Engineer: A tryptophan sits in a loop at the site of interest on our target, 8-oxo-dGTP diphosphatase from Alteromonadales.

The target sequence is: MQQQTISIAIVRNHHEQFLISRRQAGQHLAGKWEFPGGKVENGETTENAMIRELKEEVGLTAIDYQLFDALDFQYDELHLSLHFYLVTTFAYDAVAQEGQVIKWVSGAELTEYDFPKANMSVIRRLL

The starting antibody Fv is: VH: QVQLQQSGPDVVRPGVSVKISCKGSGYTFTDRNIHWVKQSHAKSLEWIGVIDPLFDEIKYNQKFKGKAAITVDKSSSTAYLELARLTSEDSAIYYCASSHGLGPLDYWGQGTSVTVSS VL: DIVLTQSPATLSVTPGDSVSLSCRASQTIDDELHWYQQKSHESPRLLIKYADILQSGIPSRFSGSGSGTDFTLSINSVETEDFGMYFCQQNDDSPITFGAGTKLELK

The two are predicted to dock like this:
């Protein structure tokens, strides 16, 4: 059984808004929204993976951040270890760099968006 | 304010097709998915399908494949439901509704009554 | 398809009563259960999302609870404008399905 570690950036700006994105729906995502993030590479910490993915996907450089939550989630034969970082200070403006749609939404608005199930417990804690 | 305005009621003969419109306003049209829901005389609600207008992706309830066709016109911010080869079982109120993703359905159109009569 | 079973089918009450409406799923749907109100001659209106989150603009006398297979919509001190149909809906698995509804009516 392969284990995969994913690092996720929950970016909150000065207006208490969160950065979310949506890609073309795959069979597993079904048009769901997500926070920026991706796979942790061999030899990479979860912290550094979050920083790298945030810059690659939306052009932001994380400055102040902390581990907010960590969850395990089982998909058939794949075990996912999810690490969520709350990023509260960052440089540059967010620009979609991978063909995704990005939005800034308030905490109250987060519940209007359909997220993967693993994210819902984390979203409830943000509220 | 998100608003969904549907076309008016239709009375049609068996065997023809009908096309119902749902015009979105008060938001960026490609930001939300549009669902279609049938409400029969027994007041039961049946999900027909959903379209993601940003990516032109459609999912249908298997029960409605071959009966329903969902399309959008992004330039007019309008979604359409076409119902083919109508029978009396297709007589119902049809709603469009919006969501981010597959639910919840946070805004609903006013409904379009379709009556199939001989 | 996931079947949602609502009970009771009809609930007759006097304004001021507190009531609970049940929705049971045929398999676990975690918290992906939403509640709608439909008044006579109107479209459905979203009340509660993800089992227990109140939709913006909905009075606080409405609340939701439950997870997995058993869900409850509660109305604390029913008001006359609350009479109508109440539907639950799941989006955990395709196709999206609704319960058959509970009619809340004046006693």
């Amino acid at each position: 059984m392969q284990q995969q570690t994913i690092s996720i950036a929950i970016v909150r700006n000065h207006h208490e808004q969160f950065l979310i994105s949506r890609r073309q729906a795959g069979q597993h995502l079904a048009g769901k929204w997500e926070f920026p993030g991706g796979k942790v590479e061999n030899g990479e910490t979860t912290e550094n993976a979050m920083i790298r993915e945030l810059k690659e996907e939306v052009g932001l450089t994380a400055i102040d951040y902390q581990l907010f939550d960590a969850l395990d989630f089982q998909y058939d034969e794949l075990h996912l270890s999810l690490h969520f970082y709350l990023v509260t200070t960052f440089a540059y403006d967010a620009v979609a760099q991978e063909g995704q749609v990005i939005k800034w939404v308030s905490g109250a608005e987060l519940t209007e968006y359909d997220f993967p199930k693993a994210n819902m417990s984390v979203i409830r804690r943000l509220l | 304010q998100v608003q969904l305005q549907q076309s008016g009621p239709d009375v049609v003969r068996p065997g023809v097709s009908v096309k119902i419109s749902c015009k979105g306003s008060g938001y960026t049209f490609t930001d939300r998915n549009i669902h279609w829901v049938k409400q029969s005389h027994a007041k039961s609600l049946e999900w027909i399908g959903v379209i993601d207008p940003l990516f032109d992706e459609i999912k249908y309830n298997q029960k409605f494949k071959g009966k329903a066709a969902i399309t959008v016109d992004k330039s007019s911010s309008t979604a359409y439901l076409e119902l083919a080869r109508l029978t009396s079982e297709d007589s119902a109120i049809y709603y469009c509704a919006s969501s981010h993703g597959l639910g919840p359905l946070d805004y609903w159109g006013q409904g379009t009554s379709v009556t199939v009569s001989s | 398809d996931i079947v949602l079973t609502q009970s009771p089918a009809t609930l007759s009450v006097t304004p001021g009563d507190s009531v609970s409406l049940s929705c049971r799923a045929s398999q676990t749907i975690d918290d992906e259960l939403h509640w709608y109100q439909q008044k006579s001659h109107e479209s459905p209106r979203l009340l509660i999302k993800y089992a227990d989150i109140l939709q913006s603009g909905i009075p606080s006398r409405f609340s939701g609870s439950g997870s997995g297979t058993d869900f409850t919509l509660s109305i604390n001190s029913v008001e006359t404008e609350d009479f109508g149909m109440y539907f639950c809906q799941q989006n955990d698995d395709s196709p999206i399905t609704f319960g058959a509804g509970t009619k809340l009516e004046l006693k």

Analyst: Every structure and binding effect here is computed rather than measured. Numbering is sequential along each chain; H: and L: mark the antibody's heavy and light chains, and unprefixed residues are the target's.

Engineer: The first step is L:I29V, in CDR-L1. What does it do?

Analyst: The starting design has no reliable pose, so L:Ile29 has no contacts to assign. With valine, predicted binding is stronger, and we keep it. L:Val29 makes no consistent target contact, so any benefit is presumably indirect.

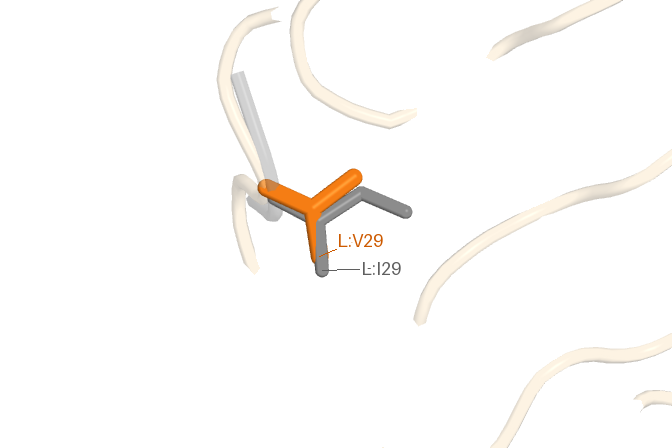
L:I29V has no target residue near enough to draw; close-ups show old side chains in gray, new ones in orange and target residues in blue. In every panel, a dashed line is a polar contact in that particular model; some don't hold up in repeat predictions, and the text doesn't count them.

Engineer: What about H:D106L in CDR-H3, where the aspartate lies near Glu112?

Analyst: It comes out ahead in the prediction and is carried forward. Leucine rests against Glu112, probably trading repulsion between two negative charges for useful packing.

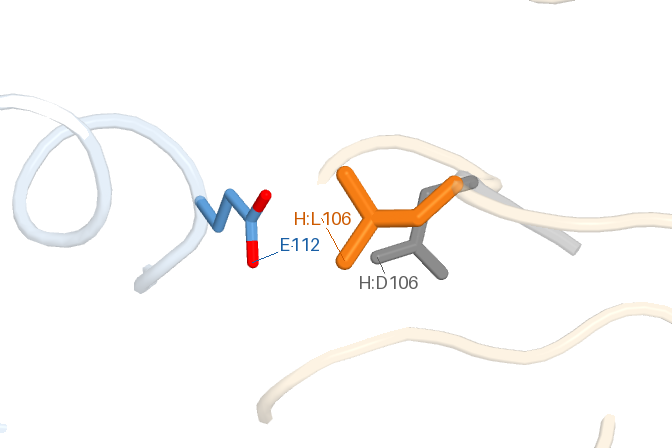
H:D106L is shown with Glu112.

Engineer: L:Asp31, in CDR-L1, forms a salt bridge with Arg124. How does L:D31E fare?

Analyst: Predicted affinity is about level, so the aspartate stays. Glutamate only grazes Lys117 and Arg124, suggesting that this particular bridge is dispensable while the negative charge remains nearby.

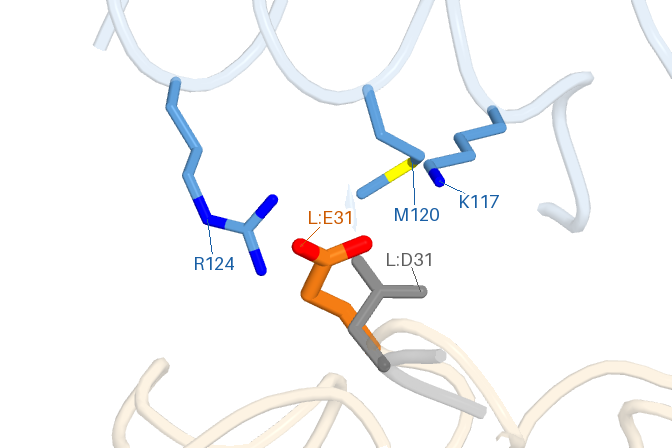
L:D31E is shown with Lys117, Met120 and Arg124.

Engineer: In CDR-H2, H:Asp52 makes a salt bridge with Arg22 and lies against Leu29. What happens with H:D52N?

Analyst: The variant is predicted to bind worse and is dropped. Asparagine still meets Leu29 and hydrogen-bonds to the His28 backbone, while H:Tyr107 gains a bond to Glu112. These neutral bonds apparently cannot replace the charge pairing with Arg22.

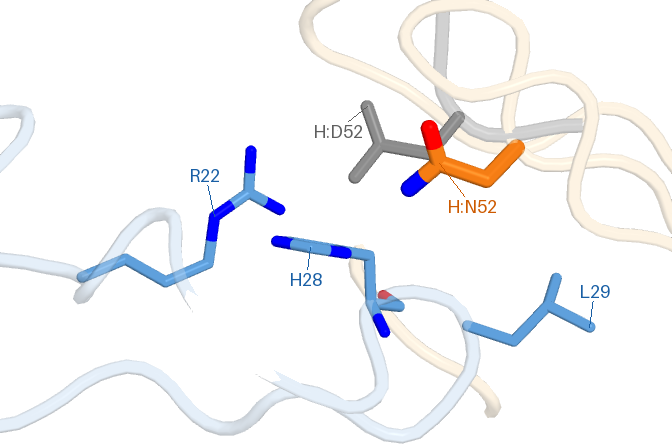
H:D52N is shown with Arg22, His28 and Leu29.

Engineer: And H:L102S? That CDR-H3 leucine leans on Leu29.

Analyst: Predicted binding is weaker, so leucine remains. Serine and the H:Gly103 backbone both gain hydrogen bonds to Asp114, but serine may be too small to fill the space leucine leaves.

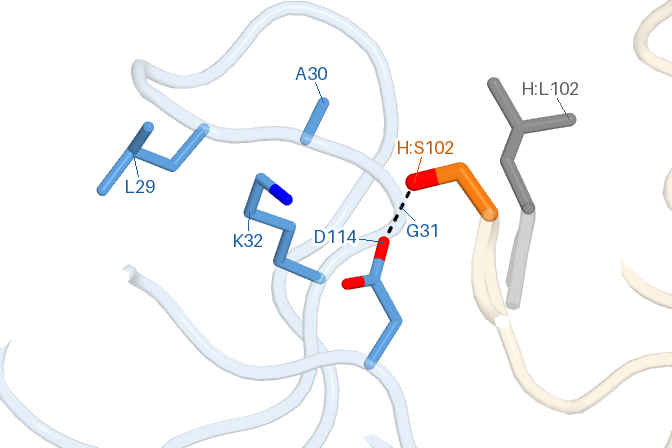
H:L102S is shown with Leu29, Ala30, Gly31, Lys32 and Asp114.

Engineer: Take H:L102T + L:D30Y. Besides that same leucine, it replaces a CDR-L1 aspartate that touches Lys117 and forms a salt bridge with it.

Analyst: The pair is predicted to be tolerated, without displacing the best design so far. Threonine bonds to Asp114 through backbone and side chain, while tyrosine touches Lys117 without the bridge. Threonine's extra methyl may help relative to serine, but the two replacements could also offset each other.

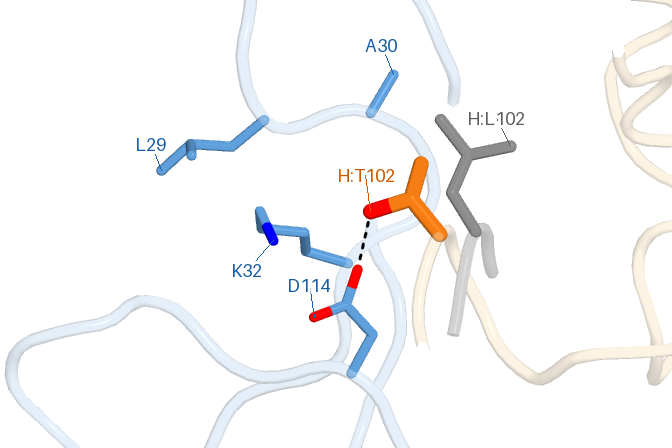
H:L102T is shown with Leu29, Ala30, Lys32 and Asp114.

Engineer: Next is H:L54F + L:K49Y. H:Leu54, in CDR-H2, brushes Arg22 and Val101; the framework residue L:Lys49 rests on Thr111 and hydrogen-bonds to it.

Analyst: Predicted affinity is far lower, and both are discarded. No reliable pose remains to show new contacts. Either ring might crowd the interface; this step cannot separate them.

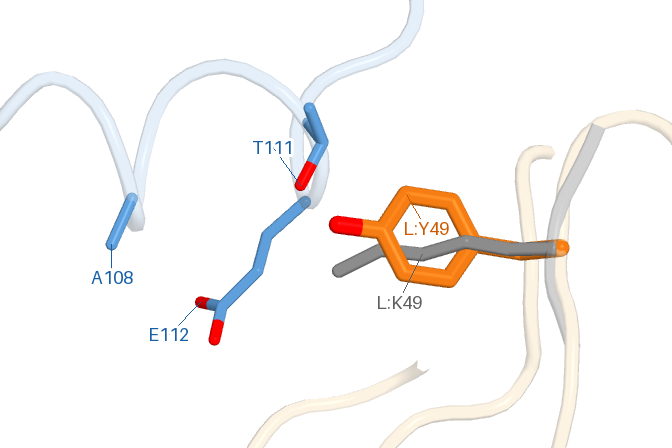
L:K49Y, overlaid on the earlier design's pose, is shown with Ala108, Thr111 and Glu112.

Engineer: What does L:K49F do alone, at that same Thr111 contact?

Analyst: It is predicted to be severely damaging, so lysine stays. Again the pose is uncertain. Losing this slender, positive hydrogen-bond donor beside Thr111 and Glu112 could account for the tyrosine result too.

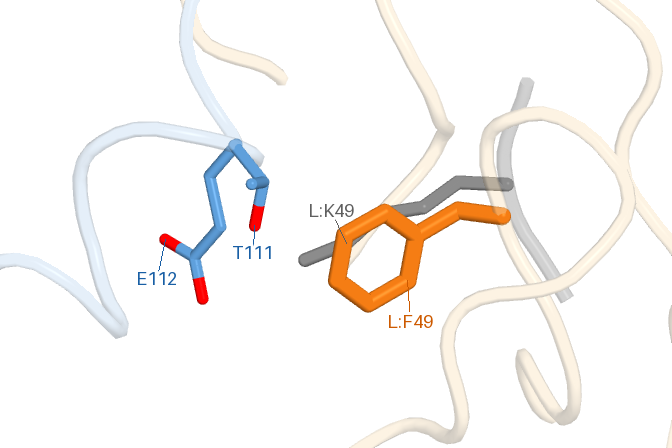
L:K49F is shown with Thr111 and Glu112.

Engineer: H:Glu57, in CDR-H2, sits against Leu29. How about H:E57Q?

Analyst: Predicted binding is essentially unchanged, and it is not adopted. Glutamine touches His28 and Leu29 and bonds to the Leu29 backbone. The charge here seems to matter little.

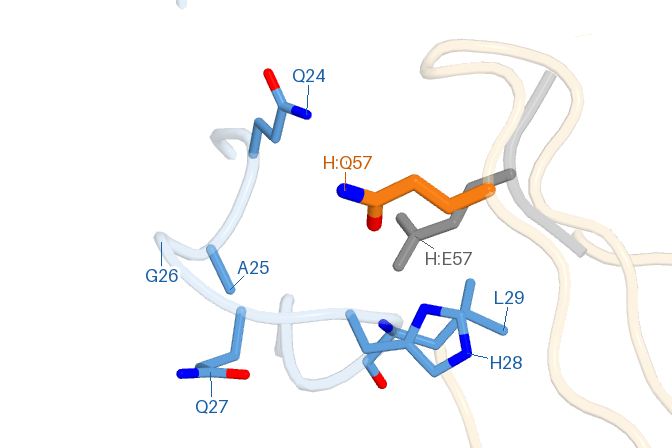
H:E57Q is shown with the target stretch from Gln24 to Leu29.

Engineer: Consider H:L106Y + L:I53V. The leucine contacts Glu112, and the isoleucine, in CDR-L2, contacts Thr111.

Analyst: This comes out far behind in the prediction and is set aside. Without a dependable pose, I can only suggest that tyrosine is too bulky, valine too short, or both.

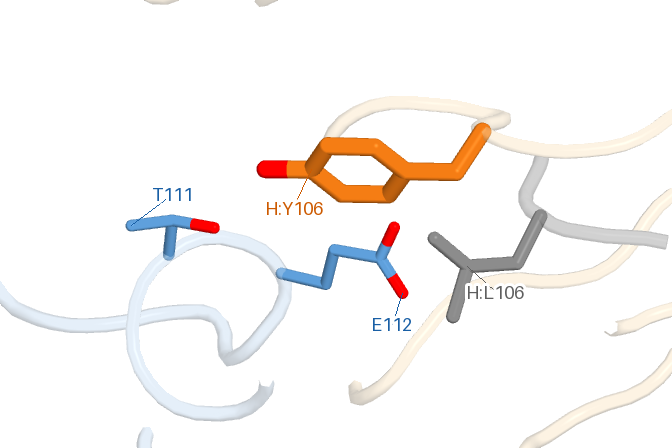
H:L106Y is shown with Thr111 and Glu112.

Engineer: In CDR-H3, H:His100 lies against Glu112 and Tyr113, hydrogen-bonding to the latter. What does H:H100K bring?

Analyst: It is predicted to bind about equally well, so histidine stays. Lysine preserves those contacts and adds a salt bridge to Glu112 and a backbone bond with Asp114; H:Glu57 also bonds to the Ala25 backbone. The cost of pulling water off the charged groups may cancel these gains.

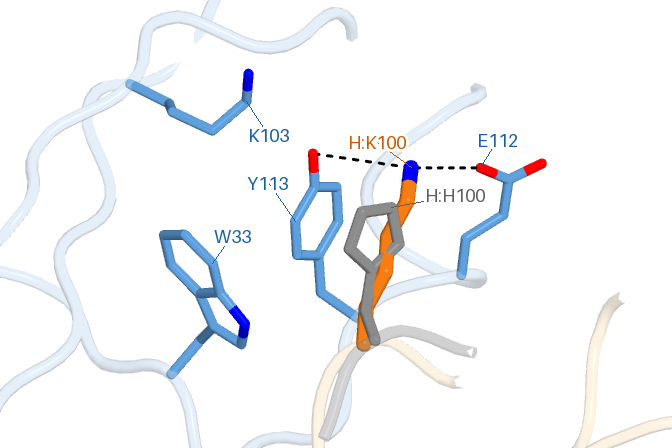
H:H100K is shown with Trp33, Lys103, Glu112 and Tyr113.

Engineer: What of H:P53L + H:P104I? Neither proline, in CDR-H2 and CDR-H3 respectively, keeps a regular target contact.

Analyst: Together they are predicted to be advantageous, giving a new best design so far. H:Ile104 meets Glu112, while H:Leu53 has no lasting contact. H:Phe55 now rests on Arg22, and the backbones of H:His100 and H:Gly103 bond to Trp33 and Asp114, respectively. Salt bridges from H:Asp31 to Lys103 and L:Asp92 to Lys117 disappear, as does an unfavorable approach of L:Glu32 to Asp114. Removing the rigid prolines may let the loops settle better, though neither replacement can be credited alone.

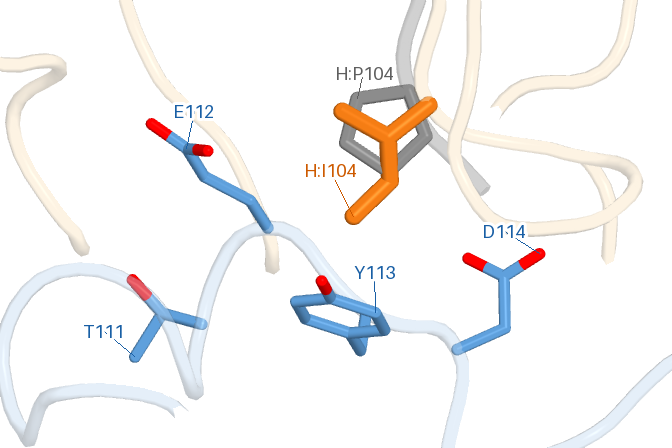
H:P104I is shown with Thr111, Glu112, Tyr113 and Asp114.

Engineer: Now H:L54F + H:L102I. Here H:Leu54 contacts Trp33 and Val101, while H:Leu102 covers Leu29, Ala30 and Gly31 and bonds through its backbone to Asp114.

Analyst: Predicted affinity hardly moves, and both leucines remain. Phenylalanine retains only Val101, and isoleucine only the backbone bond. The contacts don't explain why the lost packing costs so little.

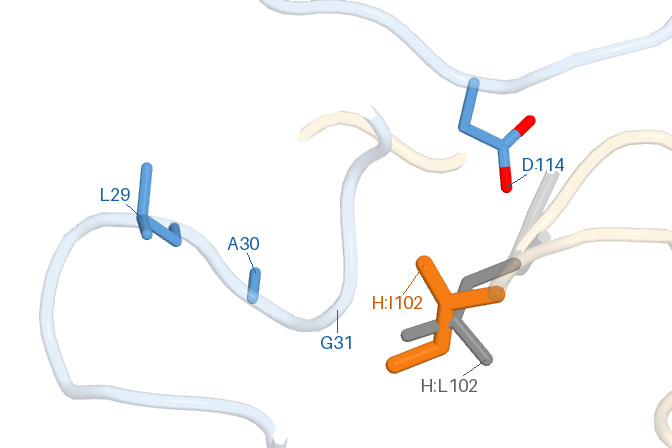
H:L102I is shown with Leu29, Ala30, Gly31 and Asp114.

Engineer: And H:L54M + L:D92Y? The leucine still touches Trp33 and Val101, and the CDR-L3 aspartate has no stable contact.

Analyst: The variant is predicted to bind better, and both are kept. Methionine reaches Arg22 as well as Trp33 and Val101, while L:Tyr92 makes no sustained contact. L:Gln55 gains a hydrogen bond to Glu112, and H:Leu102 leaves Leu29. Methionine's flexibility may suit this patch, but its share of the gain is unknown.

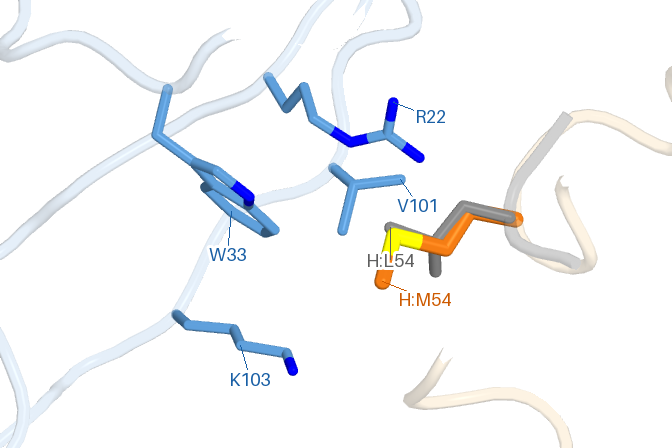
H:L54M is shown with Arg22, Trp33, Val101 and Lys103.

Engineer: Which design is best overall?

Analyst: That one, carrying H:P53L + H:L54M + H:P104I + H:D106L + L:I29V + L:D92Y. Its predicted binding is far stronger than the start's, and its interface is modelled with confidence.

Its sequence is: VH: QVQLQQSGPDVVRPGVSVKISCKGSGYTFTDRNIHWVKQSHAKSLEWIGVIDLMFDEIKYNQKFKGKAAITVDKSSSTAYLELARLTSEDSAIYYCASSHGLGILLYWGQGTSVTVSS VL: DIVLTQSPATLSVTPGDSVSLSCRASQTVDDELHWYQQKSHESPRLLIKYADILQSGIPSRFSGSGSGTDFTLSINSVETEDFGMYFCQQNYDSPITFGAGTKLELK

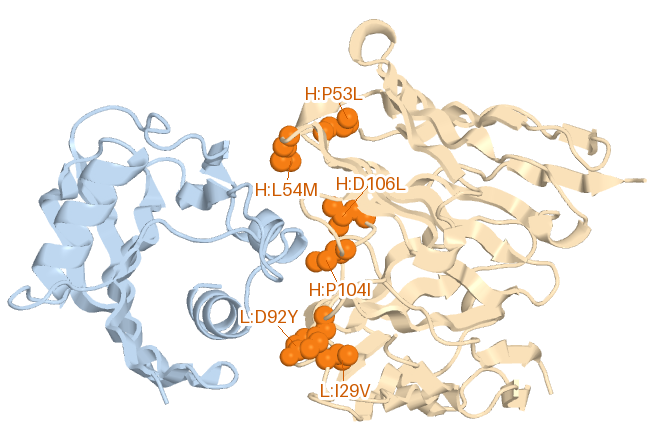
The final complex shows the target in pale blue, the binder in pale orange and side chains that differ from the start as orange spheres.

Engineer: So what does this target want from a binder?

Analyst: The predictions favor an acid at H:52 facing Arg22, lysine at L:49 against Thr111, and leucine at H:106 beside Glu112. Hydrophobic H:Met54 and H:Phe55 cover the patch around Arg22 and Val101. CDR-H3, with its proline replaced, offers backbone bonds to Trp33 and Asp114.

On the light chain, L:Tyr50 bonds to the Tyr113 and Phe115 backbones and rests on Met120, while L:Ile53 spans Thr111 and Arg124. Acids at L:30, L:31, L:32 and L:52 meet Lys117, Arg124 and Lys32, though not every bridge looks essential.

The predictions argue against aromatic rings at L:49, asparagine at H:52, serine at H:102, aspartate at H:106, and combining tyrosine there with valine at L:53. Extra hydrogen bonds or salt bridges alone do not reliably raise predicted affinity.